The site on this DUF695 domain-containing protein from Cytophagales poses a mixed chemical problem. A binder has to cover exposed hydrophobic side chains spread over strands and loops, while also accommodating charges of both signs and polar backbone groups.

Target sequence: MTHPFYEFTIHNEALRFEFISVSQRVIRKVIVYQKLPFPNAYNLALGDIDEQGKADFEVTSDNGDRDYILATVIQTLIAFFEKHPRATVFITGSTPSRTRLYQAVIARELAEIQKRFEISGVTEMGDEPFRKGAPYKAFVISPK

Starting nanobody (VHH): EVQLVESGGGLVQAGGSLRLSCVASGITISDHMLAWYRQPPGNERDWVATILYALIFYADSVKGRFTVSRDNAKNTLYLQMNSLEPEDTATYYCWDQKYDIWGQGTLVTVSS

Backbone model:
Amino acid sequence: MTHPFYEFTIHNEALRFEFISVSQRVIRKVIVYQKLPFPNAYNLALGDIDEQGKADFEVTSDNGDRDYILATVIQTLIAFFEKHPRATVFITGSTPSRTRLYQAVIARELAEIQKRFEISGVTEMGDEPFRKGAPYKAFVISPK
Amino acid sequence: EVQLVESGGGLVQAGGSLRLSCVASGITISDHMLAWYRQPPGNERDWVATILYALIFYADSVKGRFTVSRDNAKNTLYLQMNSLEPEDTATYYCWDQKYDIWGQGTLVTVSS
């Protein structure tokens, strides 16, 4: 293991991953690969699970464990693509701030991500291979 | 309030062309993933095309005949349909991925 990550349970044919973030607080987290309407396309969403078991993707709690969360997301991508090897995963932030956060994360883990995946950034002009510091609107991940 | 309104449908002969419009309000279309769908009479709704920024994806059945474009100043998404065939007869819908909102649809009828 090159980076610590949270153990997770796998549900719905690797479309849903649940784990517990244990840091400043104890927070139930979920990662969902939401099927998009066109073929082989999924949207990756990170959310919190409330006391009734309902997922909330609009507001996600910051528990001071950003690196653990990111490593966990990468591990879910590996498991997801094992079940869905022809899929393309889209990552869009709910806000520009959230998108910038995702970009910073991807930039830091870029070498590890690129060992297994192709990752592109989406601009107003099209997509391109991910470059650190570029102003992206969304991200596209697929297996090599 | 987020709203999508399609227009431009009508009756056209096979081999003809139509241009559909989807006018958006409450969102900026350049920031959203938008799609065109169609529902043939008595059938399920089928995906036609999707646009996300400059990325555009087409169903195999319409590649080369249909083109998606947008006009950001008018906040409008377009579907240019060329070489229309009777099997293209359907109600065409615009869809916003973020809010999961549909327009009312616009009917396209292609006669032989």
């Amino acid at each position: 293991m090159t980076h610590p990550f949270y153990e997770f349970t796998i549900h719905n044919e690797a479309l849903r991953f649940e784990f517990i973030s244990v840091s400043q607080r104890v927070i139930r987290k979920v990662i969902v690969y939401q099927k998009l309407p066109f073929p082989n396309a999924y949207n990756l969403a990170l959310g919190d699970i409330d006391e009734q078991g309902k997922a909330d993707f609009e507001v996600t709690s910051d528990n001071g464990d950003r690196d653990y969360i990111l490593a966990t997301v990468i591990q879910t991508l590996i498991a997801f693509f094992e079940k869905h090897p022809r899929a393309t995963v889209f990552i869009t932030g709910s806000t520009p701030s959230r998108t910038r956060l995702y970009q910073a994360v991807i930039a830091r883990e870029l070498a590890e991500i690129q060992k297994r995946f192709e990752i592109s950034g989406v601009t107003e002009m099209g997509d391109e291979p991910f470059r650190k510091g570029a102003p992206y609107k969304a991200f596209v991940i697929s297996p090599k | 309030e987020v709203q999508l309104v399609e227009s431009g449908g009508g009756l056209v002969q096979a081999g003809g062309s139509l241009r559909l419009s989807c006018v958006a309000s409450g969102i900026t279309i350049s920031d959203h993933m938008l799609a065109w769908y169609r529902q043939p009479p008595g059938n399920e709704r089928d995906w036609v095309a999707t646009i996300l920024y400059a990325l555009i994806f087409y169903a195999d059945s319409v590649k080369g005949r249909f083109t998606v474009s947008r006009d950001n100043a008018k906040n409008t998404l377009y579907l240019q349909m060329n070489s229309l065939e009777p099997e293209d007869t359907a109600t065409y819908y615009c869809w916003d991925q973020k809010y999961d909102i549909w327009g009312q649809g616009t009917l396209v009828t292609v006669s032989s």

Residues are numbered sequentially along each chain, not by an antibody scheme. Every structure here, and every gain, loss or lack of effect, was computed rather than measured.

In the starting model, the target's L36 to P39 loop met nanobody residues from the framework and all three CDRs. CDR2 also covered target F90 and the region around V122, while CDR3 reached target S94. Each mutant was built on and compared with the baseline, meaning the best design up to that point.

## Mutant 1: positions 30, 53 and 98

Changing S to E at position 30, Y to S at 53 and K to R at 98 was predicted to strengthen binding. In CDR1, S30 had lacked a stable partner, whereas E30 formed a salt bridge with target K137. In CDR2, S53 gave up the tyrosine's contacts with target V122 and E124, stayed against K137 and hydrogen bonded to the T123 backbone. In CDR3, R98 rested against target S94, where lysine had made a backbone hydrogen bond. Any of the three could have contributed, and all entered the baseline.

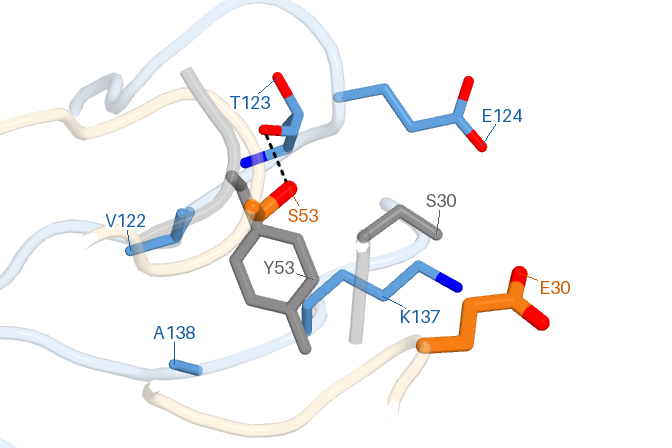
Y to S at 53 and S to E at 30 near target T123, E124 and K137, with old side chains gray, new ones orange and target residues blue. Only one of the repeated predictions is pictured each time, with dashes for its possible hydrogen bonds; only those that persist from model to model count as bonds in the text.

## Mutant 2: position 97

Q to F at position 97 was expected to help. This CDR3 glutamine had touched only target L36, while the ring reached Q34 and N43 as well. The broader, flatter side chain probably covered that patch more fully. F97 was carried forward.

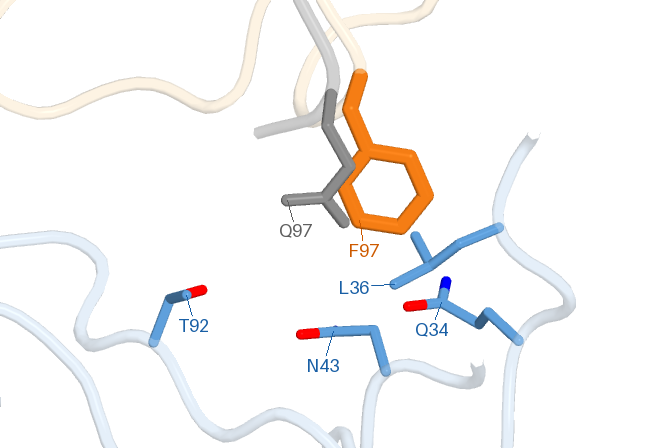
Q to F at 97 beside target Q34, L36 and N43.

## Mutant 3: positions 50 and 55

With T to P at position 50 and L to M at 55, the nanobody was expected to be a much weaker binder. In the baseline's CDR2, T50 lay against target F38, and L55 against V122, G126 and D127. The mutant could not be placed reliably on the target. Proline may have distorted the binder's strand, but its effect could not be separated from the methionine's, and neither was kept.

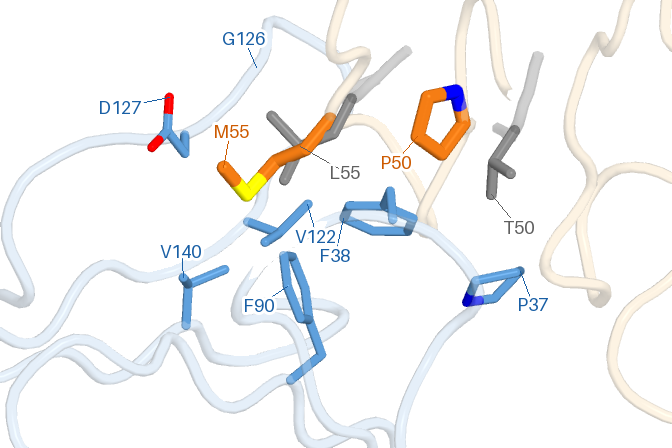
T to P at 50 and L to M at 55, with target F38, V122 and D127.

## Mutant 4: positions 30 and 54

E to D at position 30 together with A to G at 54 outperformed the baseline in silico. The shorter acid retained both the salt bridge to target K137 and the proximity to negatively charged E124. In CDR2, A54 had touched target E124 and M125, whereas G54 made a main-chain hydrogen bond to the T123 backbone. Losing the methyl group plausibly let the backbones approach, though that change was not tested alone. Both changes joined the baseline.

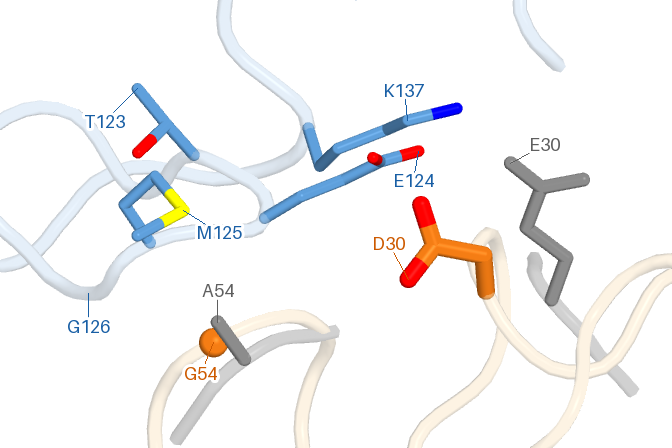
A to G at 54 and E to D at 30 near target T123, E124 and K137.

## Mutant 5: positions 31 and 57

D to N at position 31 plus F to L at 57 was predicted to weaken binding sharply. Neutral N31 lost the salt bridge that D31 had made from CDR1 to target K137. In CDR2, F57 had spanned target F38 and F90, but leucine reached only F38. Binder M33 and L55 picked up contact with target F90, apparently without making up the difference. The baseline stood.

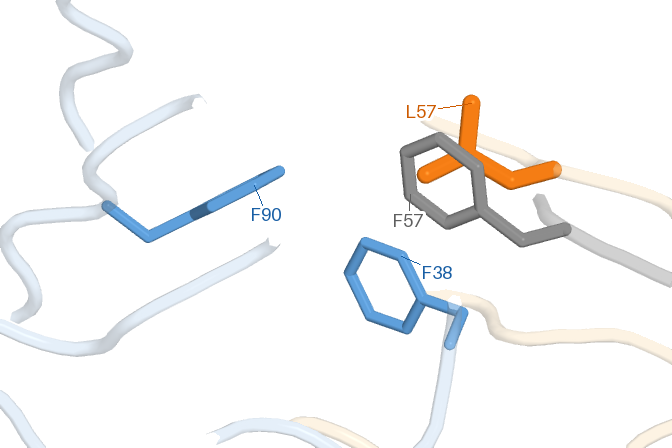
F to L at 57 beside target F38 and F90.

## Mutant 6: positions 30 and 53

Changing D to K at position 30 and S to Y at 53 was expected to hurt badly. K30 only grazed target E124, and both CDR1 salt bridges to K137 disappeared. Y53 lay against target V122, K137 and A138 but lacked serine's hydrogen bond to T123. A salt bridge gained between binder R70 and target E124 did not appear to offset these losses, and the mutant was dropped.

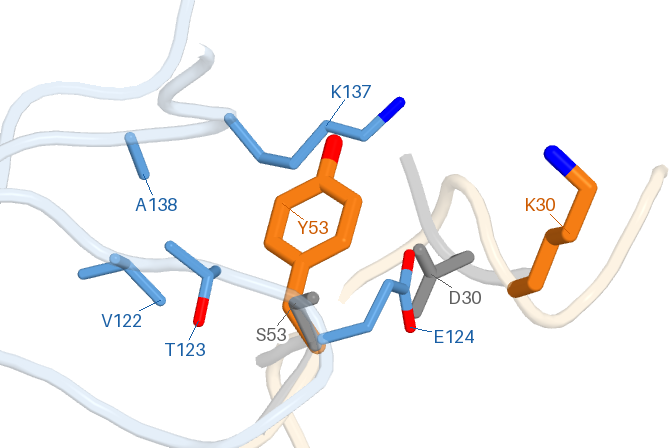
S to Y at 53 and D to K at 30 among target V122, T123, E124 and K137.

## Mutant 7: position 98

R to I at position 98 underperformed in silico. In the current baseline, arginine made a salt bridge with target E58 and a hydrogen bond to the S94 backbone. Isoleucine still touched S94 but could supply neither polar interaction, which likely explained the decline. R98 stayed.

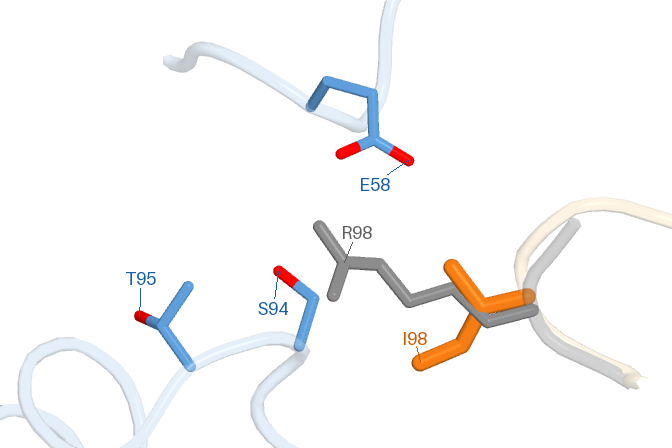
R to I at 98 near target E58 and S94.

## Mutant 8: positions 33, 52 and 97

The mutant with M to P at position 33, L to F at 52 and F to W at 97 was expected to be a far weaker binder. The nanobody shifted on the target. Position 33 moved from target L36 to P37, F52 gained L36 and F38 but left A138, and W97 traded N43 for P37 and a hydrogen bond to the K35 backbone. Further contacts formed around target P37, while the links from binder D30 to K137 and from S53 to T123 broke. Engaging one loop seemed to cost the polar contacts across the site, and the baseline was retained.

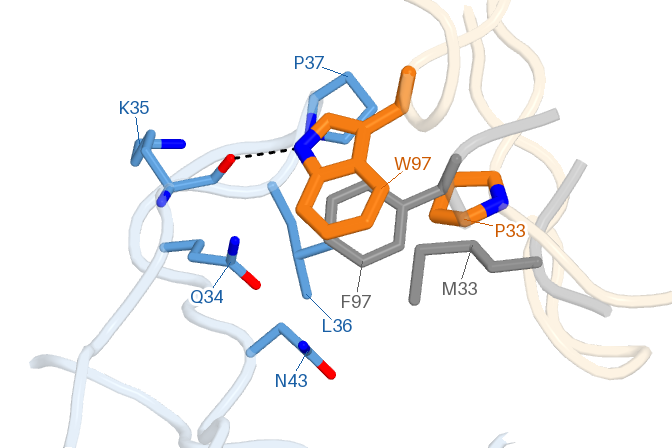
F to W at 97 and M to P at 33 along target Q34 to P37.

## Mutant 9: position 55

L to H at position 55 was predicted to weaken binding greatly. No trustworthy complex emerged, so the new contacts were unknown. Leucine had rested on target V122, G126 and D127, and a polar ring may have suited that spot poorly. L55 remained.

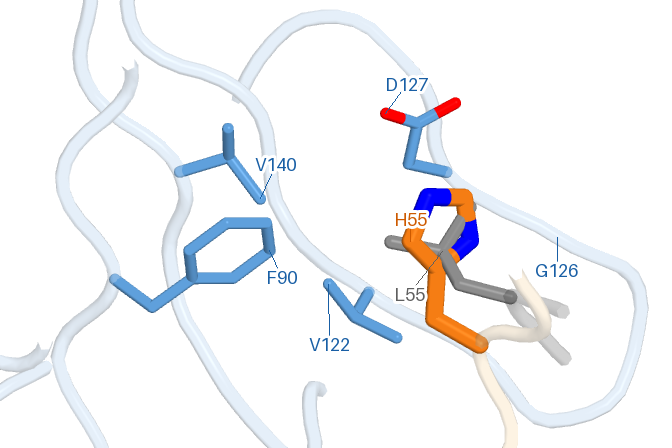
L to H at 55, with target V122, G126 and D127.

## Mutant 10: positions 55 and 98

L to P at position 55 with R to K at 98 underperformed by a wide margin in silico. The binding geometry was uncertain, leaving no contacts to compare. Proline could have bent CDR2 and removed leucine's cover of target V122, while lysine might not have reproduced arginine's interactions with target E58 and S94. Neither was adopted.

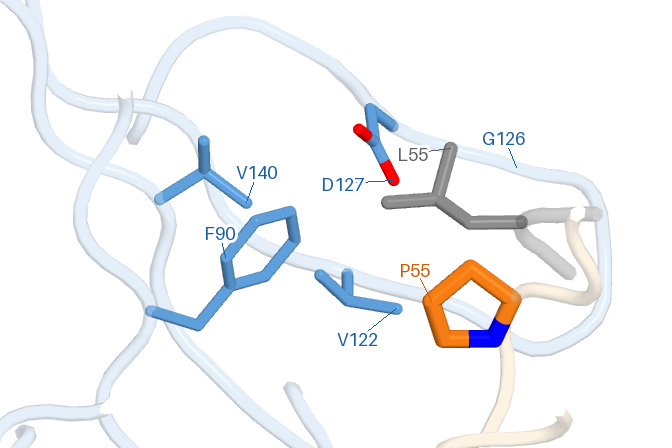
L to P at 55, with target F90, V122 and D127.

## Mutant 11: positions 52 and 55

Changing L to H at position 52 and L to I at 55 was expected to hurt severely. Baseline L52 sat against target F90, T92 and A138, and L55 against the V122 patch. The mutant had no dependable placement. A polar histidine on a largely nonpolar surface was one possible cause, and isoleucine's different branching another. Both leucines were kept.

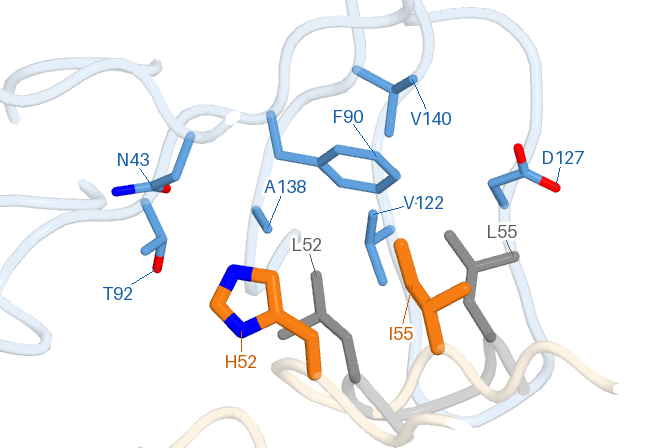
L to I at 55 and L to H at 52, with target F90, T92, V122 and A138.

## Mutant 12: positions 30 and 97

D to Y at position 30 and F to Y at 97 gave what was expected to be a much weaker binder. Y30 lay against target E124 and K137 and hydrogen bonded to the E124 backbone, but could not form the salt bridge. Y97 hydrogen bonded to target Q34 and still touched L36 and N43. The added bonds may have been worth less than the lost charge pair and binder L52's lost contact with target A138. The baseline did not change.

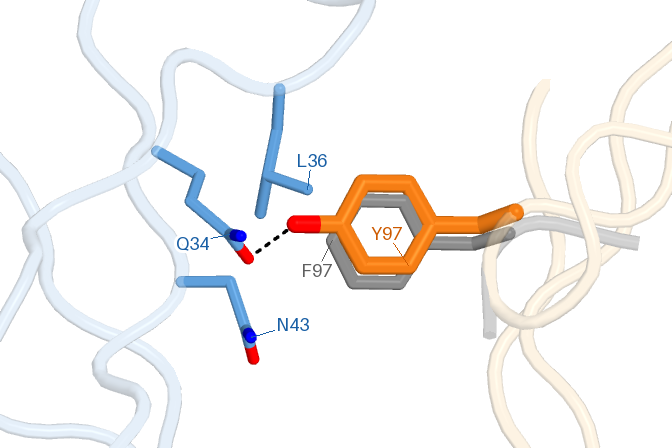
F to Y at 97 beside target Q34, L36 and N43.

## Mutant 13: positions 57 and 98

F to V at position 57 combined with R to G at 98 was predicted to weaken binding substantially. Valine held on to target F38 but not F90, and glycine made none of arginine's contacts with target E58 and S94. Binder L52 also came away from target F90 and T92, although L55 gained F90. Trimming two separate contact points probably cost too much, and both changes were discarded.

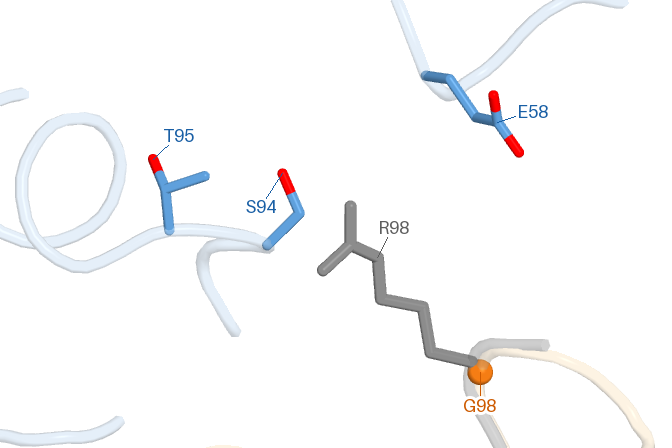
R to G at 98 near target E58, S94 and T95.

## Mutant 14: positions 30, 53 and 54

The combination of D to W at position 30, S to Y at 53 and G to K at 54 underperformed in silico. W30 leaned on target E124, Y53 on V122 and K137, and K54 on M125. Both hydrogen bonds to target T123 and both salt bridges to K137 were gone, suggesting that bulk was a poor substitute for them. None of these changes was kept.

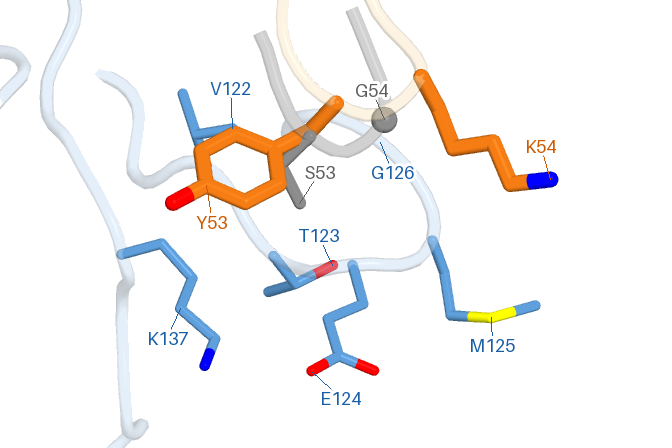
S to Y at 53 and G to K at 54 near target T123, M125 and K137.

## Mutant 15: position 97

F to I at position 97 was expected to hurt a great deal. The model gave no reliable arrangement to explain why. A short, beta-branched side chain may have been unable to span target Q34, L36 and N43 as the ring had. F97 stayed.

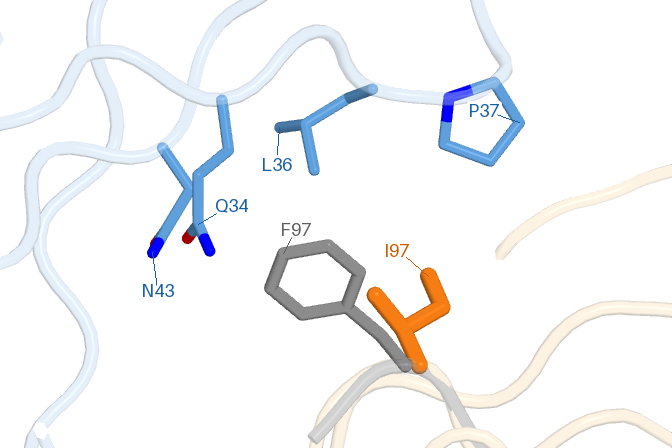
F to I at 97, overlaid on the baseline's pose, near target Q34, L36 and N43.

## Mutant 16: position 97

With F to L at position 97, the nanobody was expected to be a weaker binder. Leucine kept target L36 and N43 but missed Q34, and binder W95 lost touch with target P37. The penalty was smaller than for isoleucine, suggesting that shape mattered as well as hydrophobicity. Phenylalanine was retained.

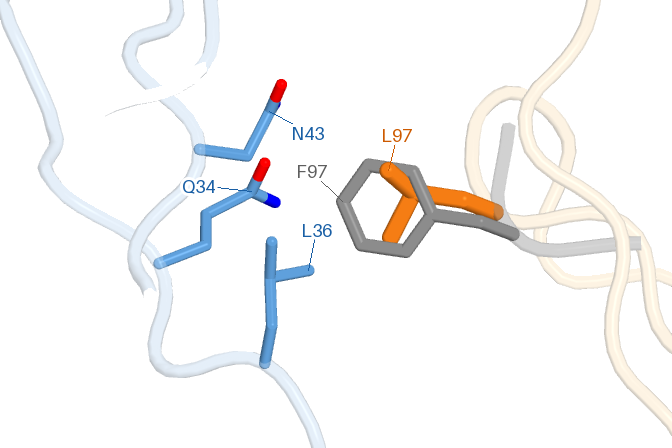
F to L at 97 beside target Q34, L36 and N43.

## Mutant 17: positions 30, 55 and 97

Changing D to S at position 30, L to I at 55 and F to W at 97 was predicted to weaken binding. I55 and W97 reached the same target residues as their predecessors, while S30 merely brushed target E124 and K137. The missing salt bridge was the clearest difference, but a poorer fit at the other two positions could not be excluded. The baseline held.

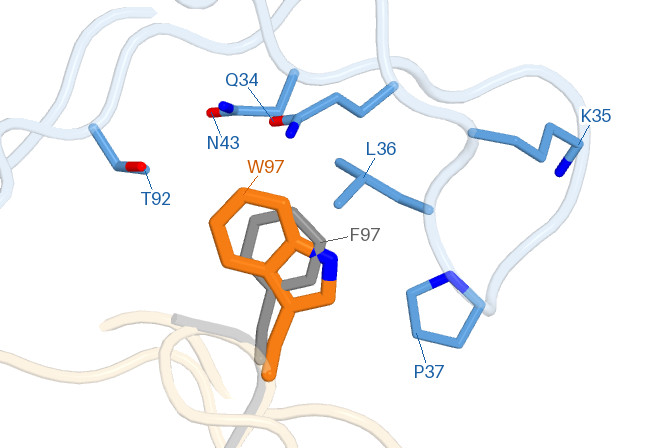
F to W at 97 among target Q34, L36 and N43.

## Mutant 18: positions 53 and 57

S to R at position 53 with F to W at 57 underperformed heavily in silico. Without a credible bound structure, the cause remained open. Arginine would have put a long, positive side chain near target K137, and tryptophan might have crowded target F38 and F90. Neither was carried forward.

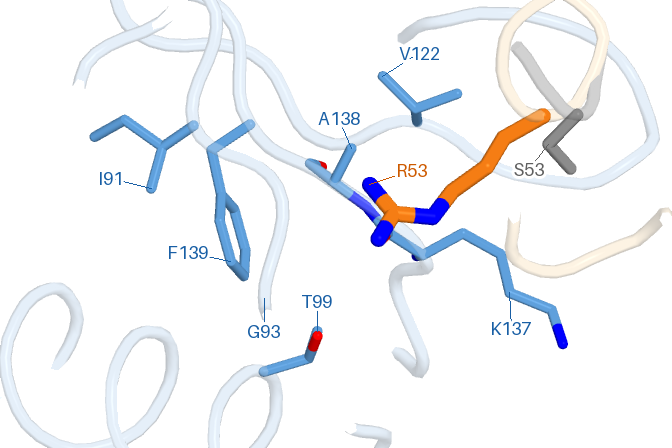
S to R at 53, overlaid on the baseline's pose, near target V122, K137 and A138.

## The resulting design

The best design overall was mutant 4, which was expected to be a much stronger binder than the starting nanobody. It differed from the start by carrying D30, S53, G54, F97 and R98, and its interface was modelled with confidence.

Final sequence: EVQLVESGGGLVQAGGSLRLSCVASGITIDDHMLAWYRQPPGNERDWVATILSGLIFYADSVKGRFTVSRDNAKNTLYLQMNSLEPEDTATYYCWDFRYDIWGQGTLVTVSS

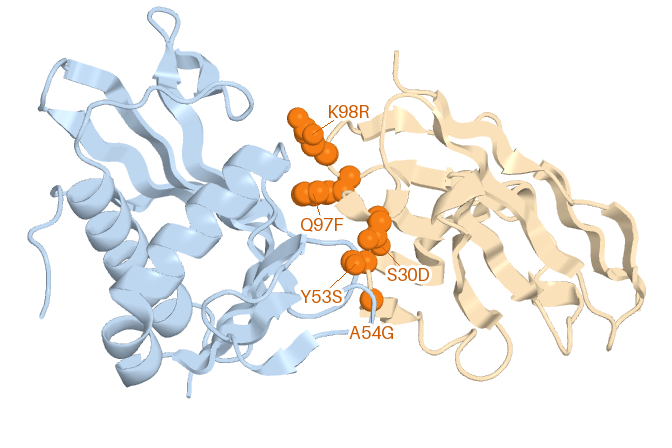
The final complex, with the target pale blue, the binder pale orange and side chains that differ from the start as orange spheres.

The predictions favored a hydrophobic center with polar anchors around it. In the center, binder F97 covered target Q34, L36 and N43, and F57 bridged target F38 and F90. Binder L52 and L55 lay on the target's strands, while W47 and W95 met the loop at target P37. Around this, the favored design offered acids at 30 and 31 for target K137, small residues at 53 and 54 for the T123 backbone, and arginine at 98 for E58 and S94.

Single changes supported L55, F97 and R98 directly, whereas the other preferences were inferred from combined changes or from contacts. The predictions argued against histidine at 55 and against aliphatic replacements at 97 or 98. Less directly, they also disfavored removing the CDR1 acids, adding bulk at 53 and 54, shrinking F57 and introducing proline at the interface.